Side-chain requirements of a minibinder directed at an LtfC/p132/Gp6 beta-sandwich protein

The target was a bacterial LtfC/p132/Gp6 beta-sandwich domain-containing protein, represented by the sequence: MSGYSPIKETLVLTRGADYVHRFQKAVADPDFPEGTTAEIVITRGTSMTAPVLATWPAYDVNPDALEFWVQTTETDAIPDRVNWRLLVHYPAQSPDSEVQDFCWMRGTVKREQ

The starting design was an 88-residue minibinder with the sequence: QRRRASEAEIRRVLRLVRRVYASFRRWLRRAPPADHVRLLRNYVNYVMRRMRQVGRPMSREEALEEARRLAREAGAEEAFRRLERALQ

The predicted pose of the binder on its target:
């Protein structure tokens, strides 16, 4: 992270419903390069060592968006008021370079049920 | 890949990779066929990335073999053949 502040957002879950969401980047932002992966990580707390409750990989990664489709069997297990982060993993620029990780969004899970 | 993964992190990632296989299988079974090539590509990218992060890199060939099995189980074998050709 090079000083970027993640966008703060609430992730809303409803019992019995899949989580279906598209995270669209701003038109001005560079496209996601080929080989990019992404996931939502659910944690019990905000610290680096917070227990991880779930990791949901992106359903699809497009140049301009990340799409998620997480089934009720995974979403129903997530308690209210836990934390989440949207992590984007950029591919290495060369075989010897390190992979770049980017926390795009973060916040709290809100259960409507 | 900054530092060597702890033993606990390795175990967590191995469990995650197993769950991810099941997730992509479900997605392939529910998604329209037009999405199948992308789903298989995304699976390959994700598992290779996560295994590399814990010091257990998969070759592309190894990841494609897992994706072939996944496609067979989900009835997406034609999409797998298209993916395989696209990566040649």
């Amino acid at each position: 992270m090079s000083g970027y502040s993640p966008i703060k957002e609430t992730l809303v879950l409803t019992r019995g419903a899949d989580y279906v969401h598209r995270f669209q980047k701003a038109v001005a932002d560079p496209d996601f390069p080929e080989g990019t992966t992404a996931e939502i990580v659910i944690t019990r707390g905000t610290s680096m060592t917070a227990p991880v409750l779930a990791t949901w990989p992106a359903y699809d990664v497009n140049p301009d968006a990340l799409e998620f489709w997480v089934q009720t069997t995974e979403t129903d297990a997530i308690p209210d008021r836990v934390n989440w982060r949207l992590l984007v993993h950029y591919p290495a620029q060369s075989p010897d370079s390190e992979v770049q990780d980017f926390c795009w969004m973060r916040g709290t899970v809100k259960r409507e049920q | 890949q900054r530092r060597r993964a702890s033993e606990a992190e390795i175990r967590r990632v191995l469990r995650l990779v197993r769950r991810v296989y099941a997730s992509f299988r479900r997605w392939l079974r529910r998604a329209p066929p037009a999405d199948h090539v992308r789903l298989l590509r995304n699976y390959v990218n994700y598992v290779m990335r996560r295994m590399r992060q814990v010091g257990r890199p998969m070759s592309r060939e190894e990841a494609l073999e897992e994706a072939r099995r996944l496609a067979r189980e989900a009835g997406a074998e034609e999409a797998f053949r298209r993916l395989e050709r696209a990566l040649q």

The site lay mainly on the target's strands, where P57, A58, Y59 and W69 formed a largely nonpolar patch bordered by the acidic E39, D60 and E74. From the binder's first helix, W27 covered this patch, L16 and V20 rested on target T55 and P57, and R26 paired with target E74. From the second helix, L39 and Y46 added packing, while R38, R49 and R50 formed salt bridges with target D60, D101 and E39, respectively. All structures and effects on binding described here came from computational prediction, and none was measured in the laboratory.

Each candidate was made from the best design so far, called the current lead, and compared with it. The replacement R2->K in the starting design was predicted to be neutral. In the binder's N-terminal loop, R2 had no persistent contact with the target, and lysine, which kept the positive charge, only grazed target E98. A hydrogen bond from binder R49 to target H89 disappeared without evident cost.

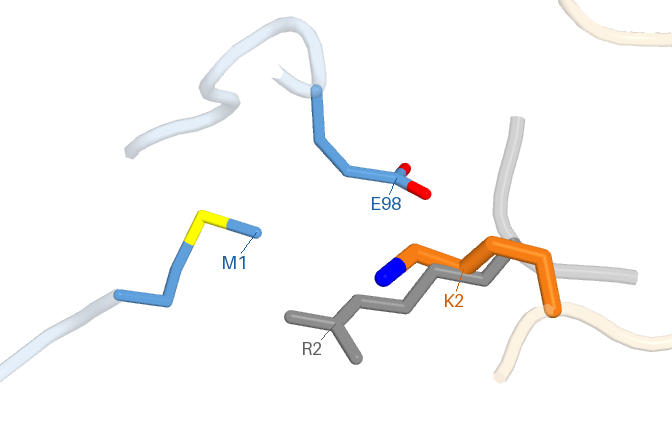
R2->K is shown near target M1 and E98, with the old side chain in gray, the new one in orange and target residues in blue. Here and below, any dashes link polar atoms that lie close in one sampled model; the discussion ignores those that don't recur across predictions.

R30->P also left predicted binding unchanged. In the first helix, binder R30 had lain against target W69, which proline scarcely reached. Binder W27 lost its contact with target P57, while binder Y46 gained a hydrogen bond to target E39. The arginine therefore seemed to offer little net benefit.

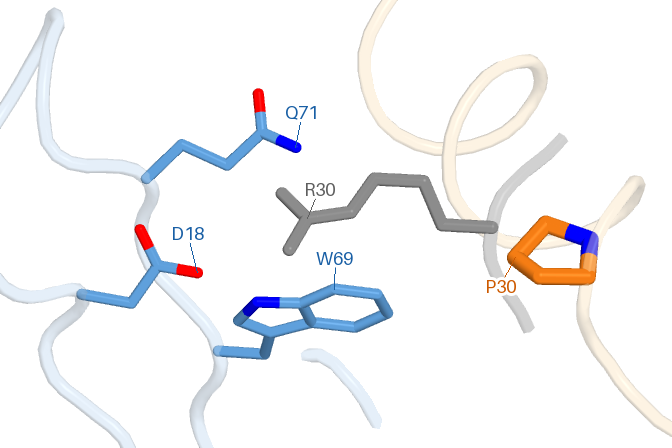
R30->P is shown with target D18, W69 and Q71.

The candidate carrying R30->K was predicted to bind about as well as the current lead. Lysine leaned on target W69 as arginine had, preserving both a long aliphatic stem and a positive charge.

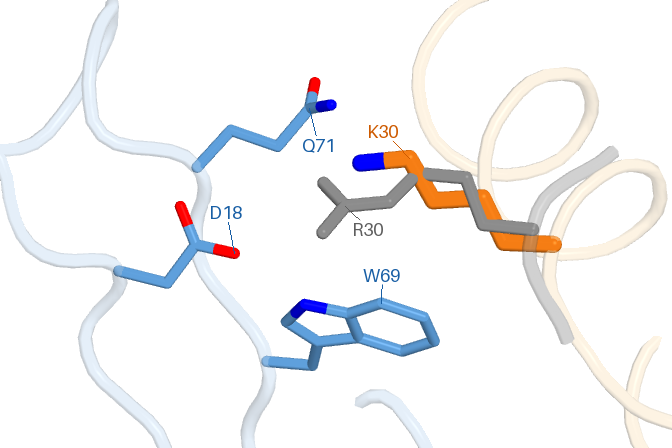
R30->K is shown beside target D18, W69 and Q71.

R30->E was predicted to boost binding greatly, and this candidate became the current lead. Glutamate retained the packing against target W69 and added a hydrogen bond to target Q71. Elsewhere, binder N45 came to rest on target G35, and binder R52 hydrogen-bonded to the backbone of target S97. A carboxylate may have suited this position because it could accept a hydrogen bond and also ease charge repulsion along an arginine-rich helix.

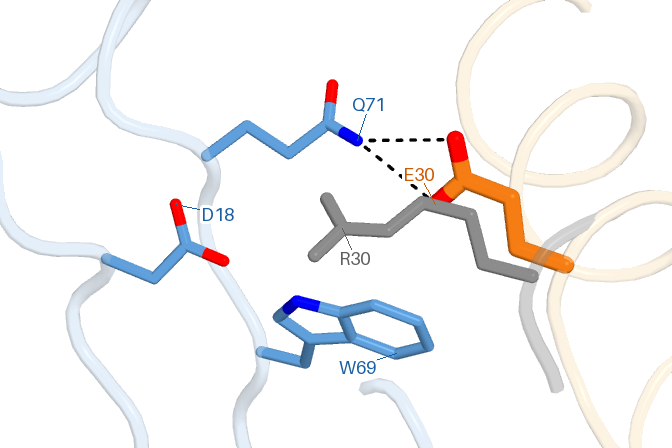
Target D18, W69 and Q71 are drawn around R30->E.

With E30->N, predicted binding was reduced. Asparagine still touched target W69 but made no hydrogen bond to Q71. Binder A31 and D35 lost their contacts with target Y59, and binder R52 its bond to target S97, although binder R38 gained one to target N62. Polarity alone was apparently insufficient, suggesting that the reach or charge of glutamate mattered.

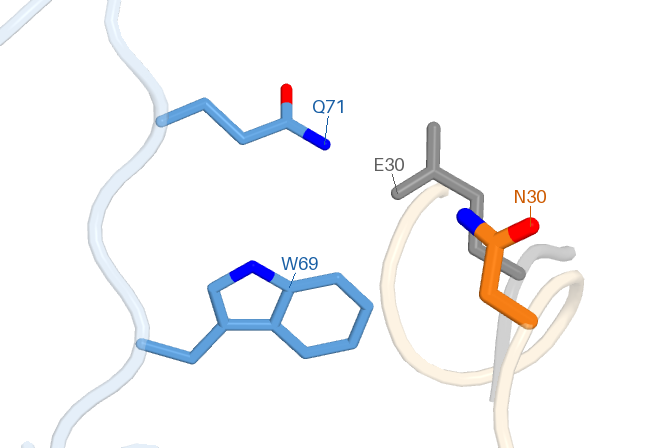
E30->N is shown with target W69 and Q71.

The replacement W27->I was predicted to be deleterious. The binder's tryptophan had spanned target P57, A58, Y59 and W69 and donated a hydrogen bond to the W69 backbone, whereas isoleucine reached only Y59. Several surrounding contacts rearranged, including new packing of binder F24 on target Y59, but these seemingly could not replace the broad ring and its hydrogen bond.

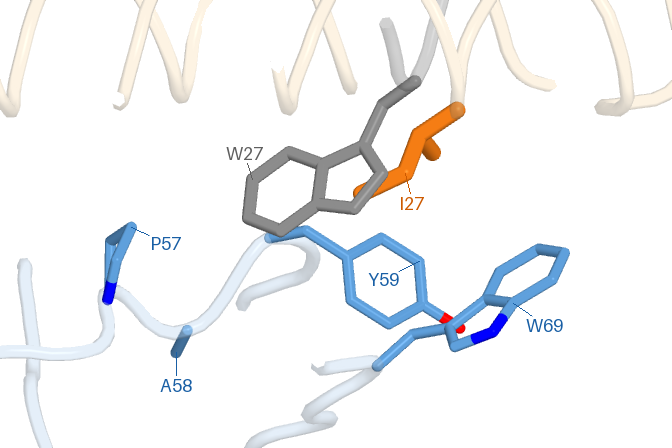
W27->I is shown against target P57, A58, Y59 and W69.

Predicted binding was greatly improved by F24->W, which joined E30 in the current lead. Both aromatic residues sat against target P57 from the first helix, so the new contacts arose elsewhere. Binder R12 settled on target V52, and binder R19 formed a hydrogen bond to the backbone of target T55 and a salt bridge with target E74. The larger ring may have adjusted the seating of the helix so that its earlier turns engaged the target.

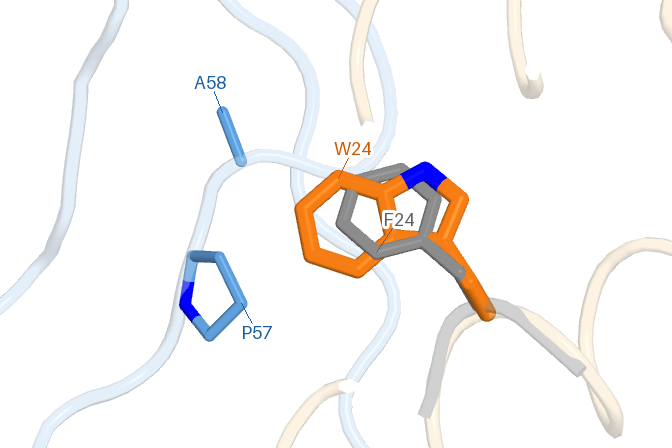
F24->W is shown beside target P57 and A58.

The R38->Y candidate was predicted to bind far worse. In the second helix, binder R38 had packed against target D60 and formed a salt bridge with it. The variant could not be placed reliably on the target, so its contacts were unknown, but an uncharged tyrosine could not have preserved that ion pair.

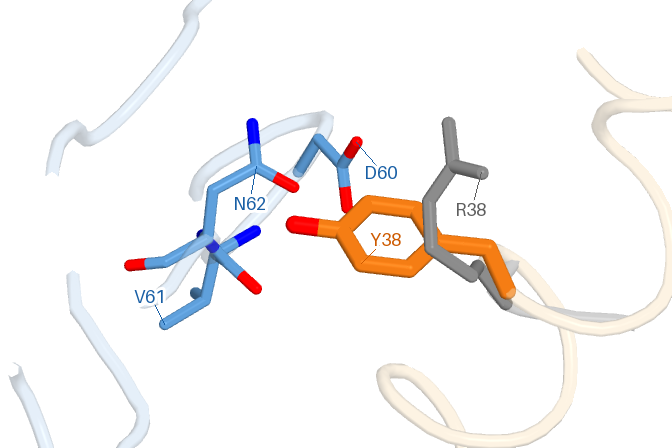
R38->Y is shown with target D60, V61 and N62, with the variant superimposed on the earlier design's pose.

R26->E was predicted to diminish binding sharply. From the first helix, binder R26 had packed against and hydrogen-bonded to target Q71 while pairing with target E74. No dependable arrangement of the complex emerged with glutamate. Reversing the charge probably exchanged attraction to E74 for repulsion, even though the same replacement had been favored one helical turn away.

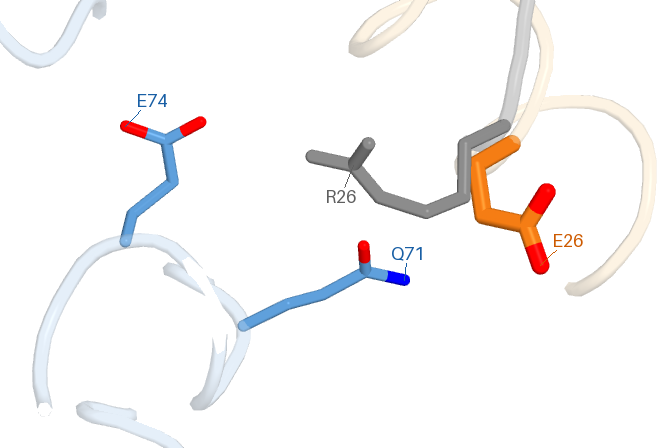
Target Q71 and E74 are drawn beside R26->E.

S23->G was predicted to be strongly deleterious. Binder S23 had made only marginal contact with target E74, yet the glycine variant had no well-defined position on the target. So small a contact did not explain the result. Glycine may instead have destabilized the first helix just ahead of binder W24, R26 and W27.

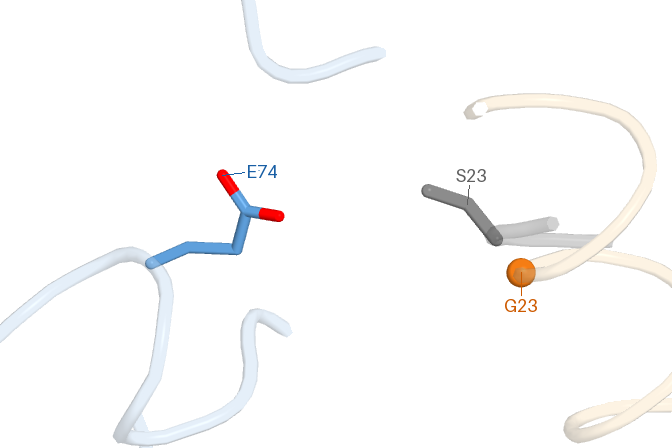
S23->G is shown with target E74.

Predicted binding was reduced by V17->I. Neither side chain made lasting contact with the target from this first-helix position, although binder R12 lost its packing on target V52. Direct contacts offered no explanation, and the extra methylene group may have disturbed the binder's own packing.

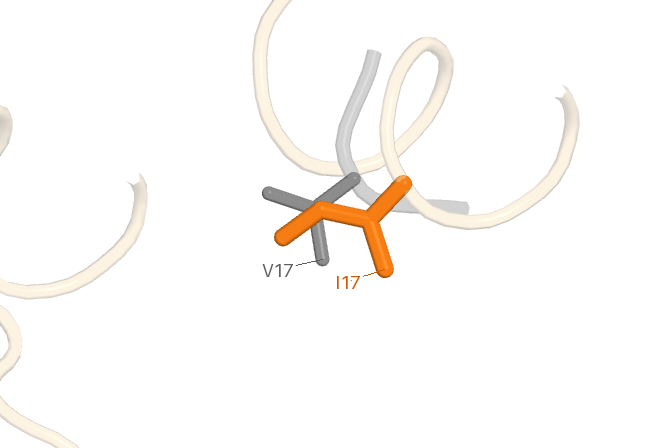
V17->I is shown with no target residue near enough to be drawn.

The replacement R49->Y was predicted to be neutral and was not carried forward. From the second helix, tyrosine reproduced the arginine's hydrogen bond to target H89 and its packing on target H89 and V99. The salt bridge with target D101 was lost, as was the packing of binder R12 on target V52 and binder Y46 on target E39. Position 49 thus appeared able to do without a charge when the side chain could still pack and hydrogen-bond.

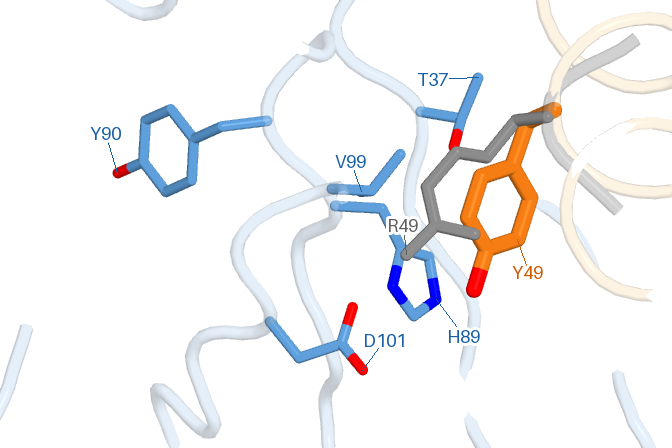
R49->Y is shown among target T37, H89, Y90, V99 and D101.

With L16->F, the binder was predicted to bind far worse. Leucine had fitted against target T55, which phenylalanine only brushed. Along the same helix, binder R12, R19 and V20 lost their respective contacts with target V52, the T55 backbone and P57, although binder Y46 gained a hydrogen bond to target E39. The rigid, bulkier ring probably fitted poorly and displaced this stretch of the first helix.

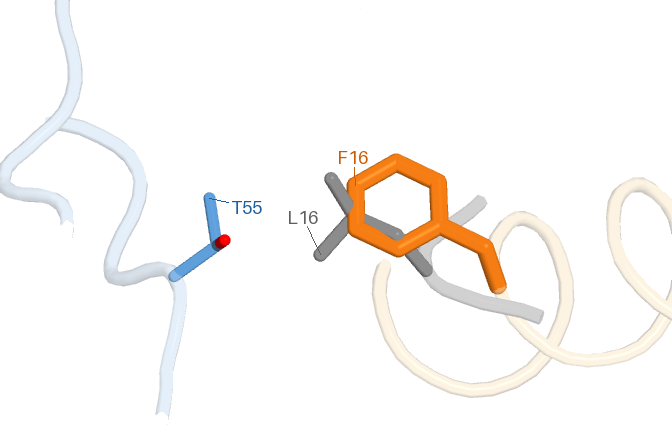
L16->F is shown next to target T55.

Q1->N left predicted binding unchanged. The binder's terminal glutamine had only skimmed target E98, and the shorter asparagine had no consistent partner. As at position 2, the N-terminal loop seemed to contribute little.

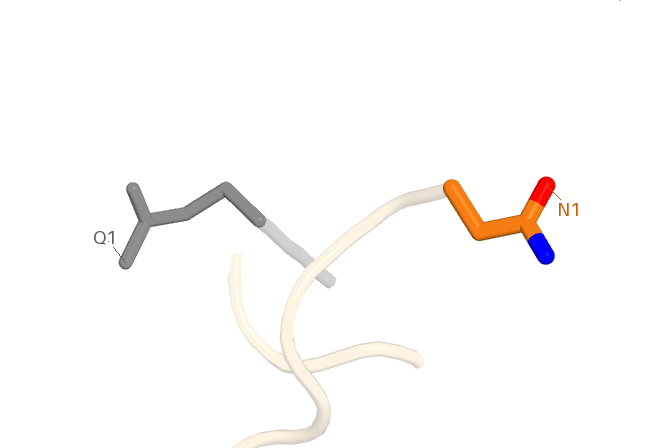
Q1->N is shown with the old binder superimposed on the new pose and no target residue near enough to be drawn.

R50->K was predicted to be beneficial and was added to the current lead. Lysine maintained the salt bridge from the second helix to target E39, and binder Y46 gained a hydrogen bond to the same glutamate. The more compact charged group may have let both residues share E39, but that bond had also appeared in candidates that did not improve. Hydrogen bonds from binder E30 to target Q71 and binder D35 to target Y59 were lost, so the contacts explained the gain only partly. The result also suggested that the value of E30 did not rest on its hydrogen bond alone.

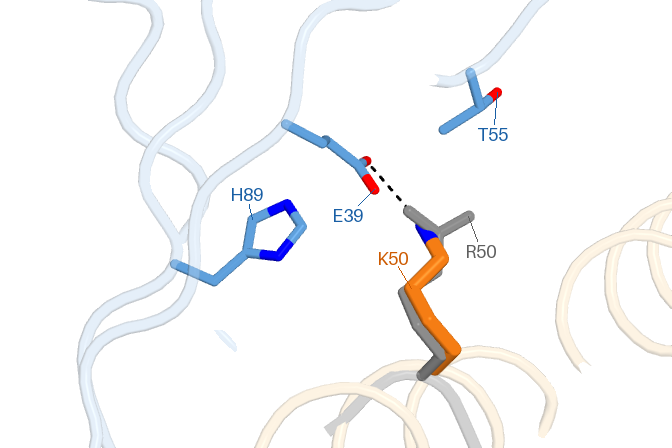
R50->K is shown with target E39, T55 and H89.

Predicted binding was greatly reduced by W27->A. The tryptophan's contacts with target P57, A58, Y59 and W69 gave way to a complex too uncertain to interpret. A methyl group could cover little of this patch, and together with the isoleucine result this pointed to a need for a large, flat side chain.

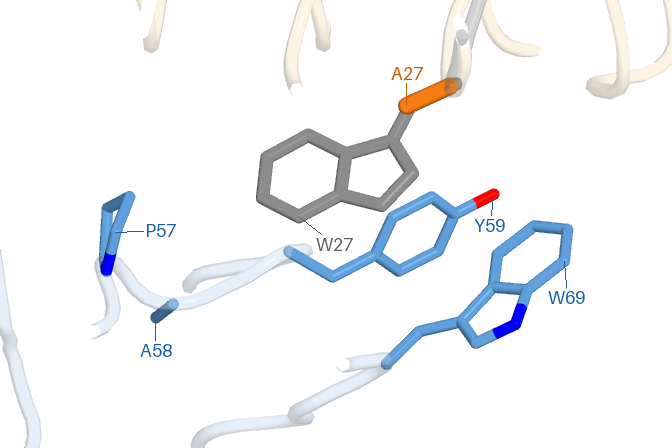
W27->A is shown with target P57, A58, Y59 and W69, with the variant superimposed on the earlier design's pose.

The K50->Q candidate was predicted to bind worse. Glutamine exchanged the salt bridge with target E39 for a hydrogen bond, and binder R19 lost its bond to the backbone of target T55. A neutral amide was probably a poorer partner for the carboxylate, although the difference between lysine and arginine implied that shape mattered alongside charge.

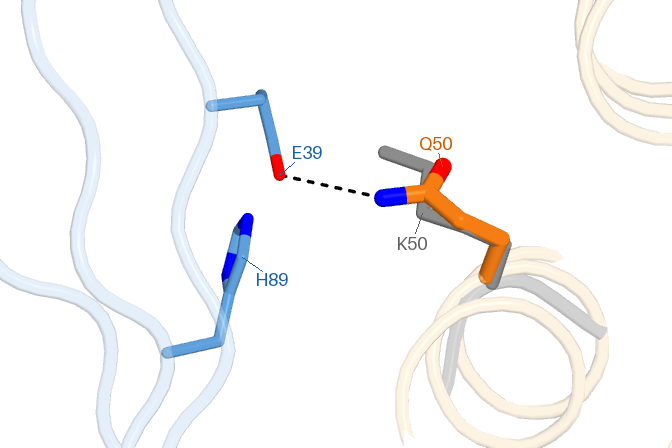
Target E39 and H89 are drawn beside K50->Q.

L39->G was predicted to diminish binding severely. Binder L39 had rested on target Y59 from the second helix, and no trustworthy placement was obtained with glycine. The loss of nonpolar contact and a more flexible helix could both have contributed.

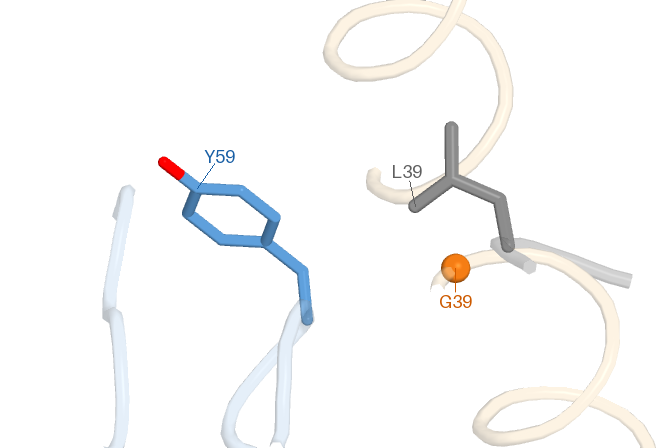
L39->G is shown with target Y59.

The best design overall carried F24->W/R30->E/R50->K, had a confidently modelled interface and was predicted to bind far better than the start. Its sequence was: QRRRASEAEIRRVLRLVRRVYASWRRWLREAPPADHVRLLRNYVNYVMRKMRQVGRPMSREEALEEARRLAREAGAEEAFRRLERALQ

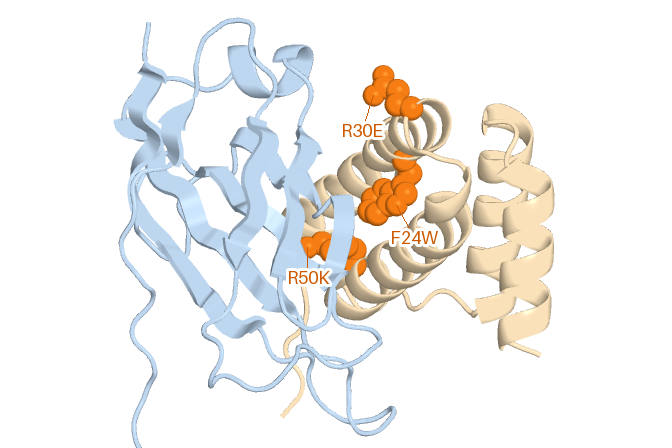
The whole final complex is shown with the target in pale blue, the binder in pale orange and the side chains of F24->W/R30->E/R50->K as orange spheres.

Taken together, the predictions favored a binder that covered the target's strand surface from T55 to Y59, along with W69, using closely fitted nonpolar side chains. Binder W27 was central, supported by tryptophan at 24 and leucine at 16 and 39. Around this core, they favored positive charges facing the target's acids, with binder R26 at E74, R38 at D60 and K50 at E39. Glutamate was the best residue tried at binder position 30, beside target W69 and Q71. Position 49 accepted either arginine or tyrosine against target H89 and V99, and the binder's first two residues tolerated conservative changes.

The predictions disfavored shrinking binder W27, giving up the positive charge at 26, 38 or 50, and placing glycine at helical positions 23 or 39. Extra bulk was predicted to help at position 24 but to reduce binding at 16 and 17, where the smaller leucine and valine were preferred.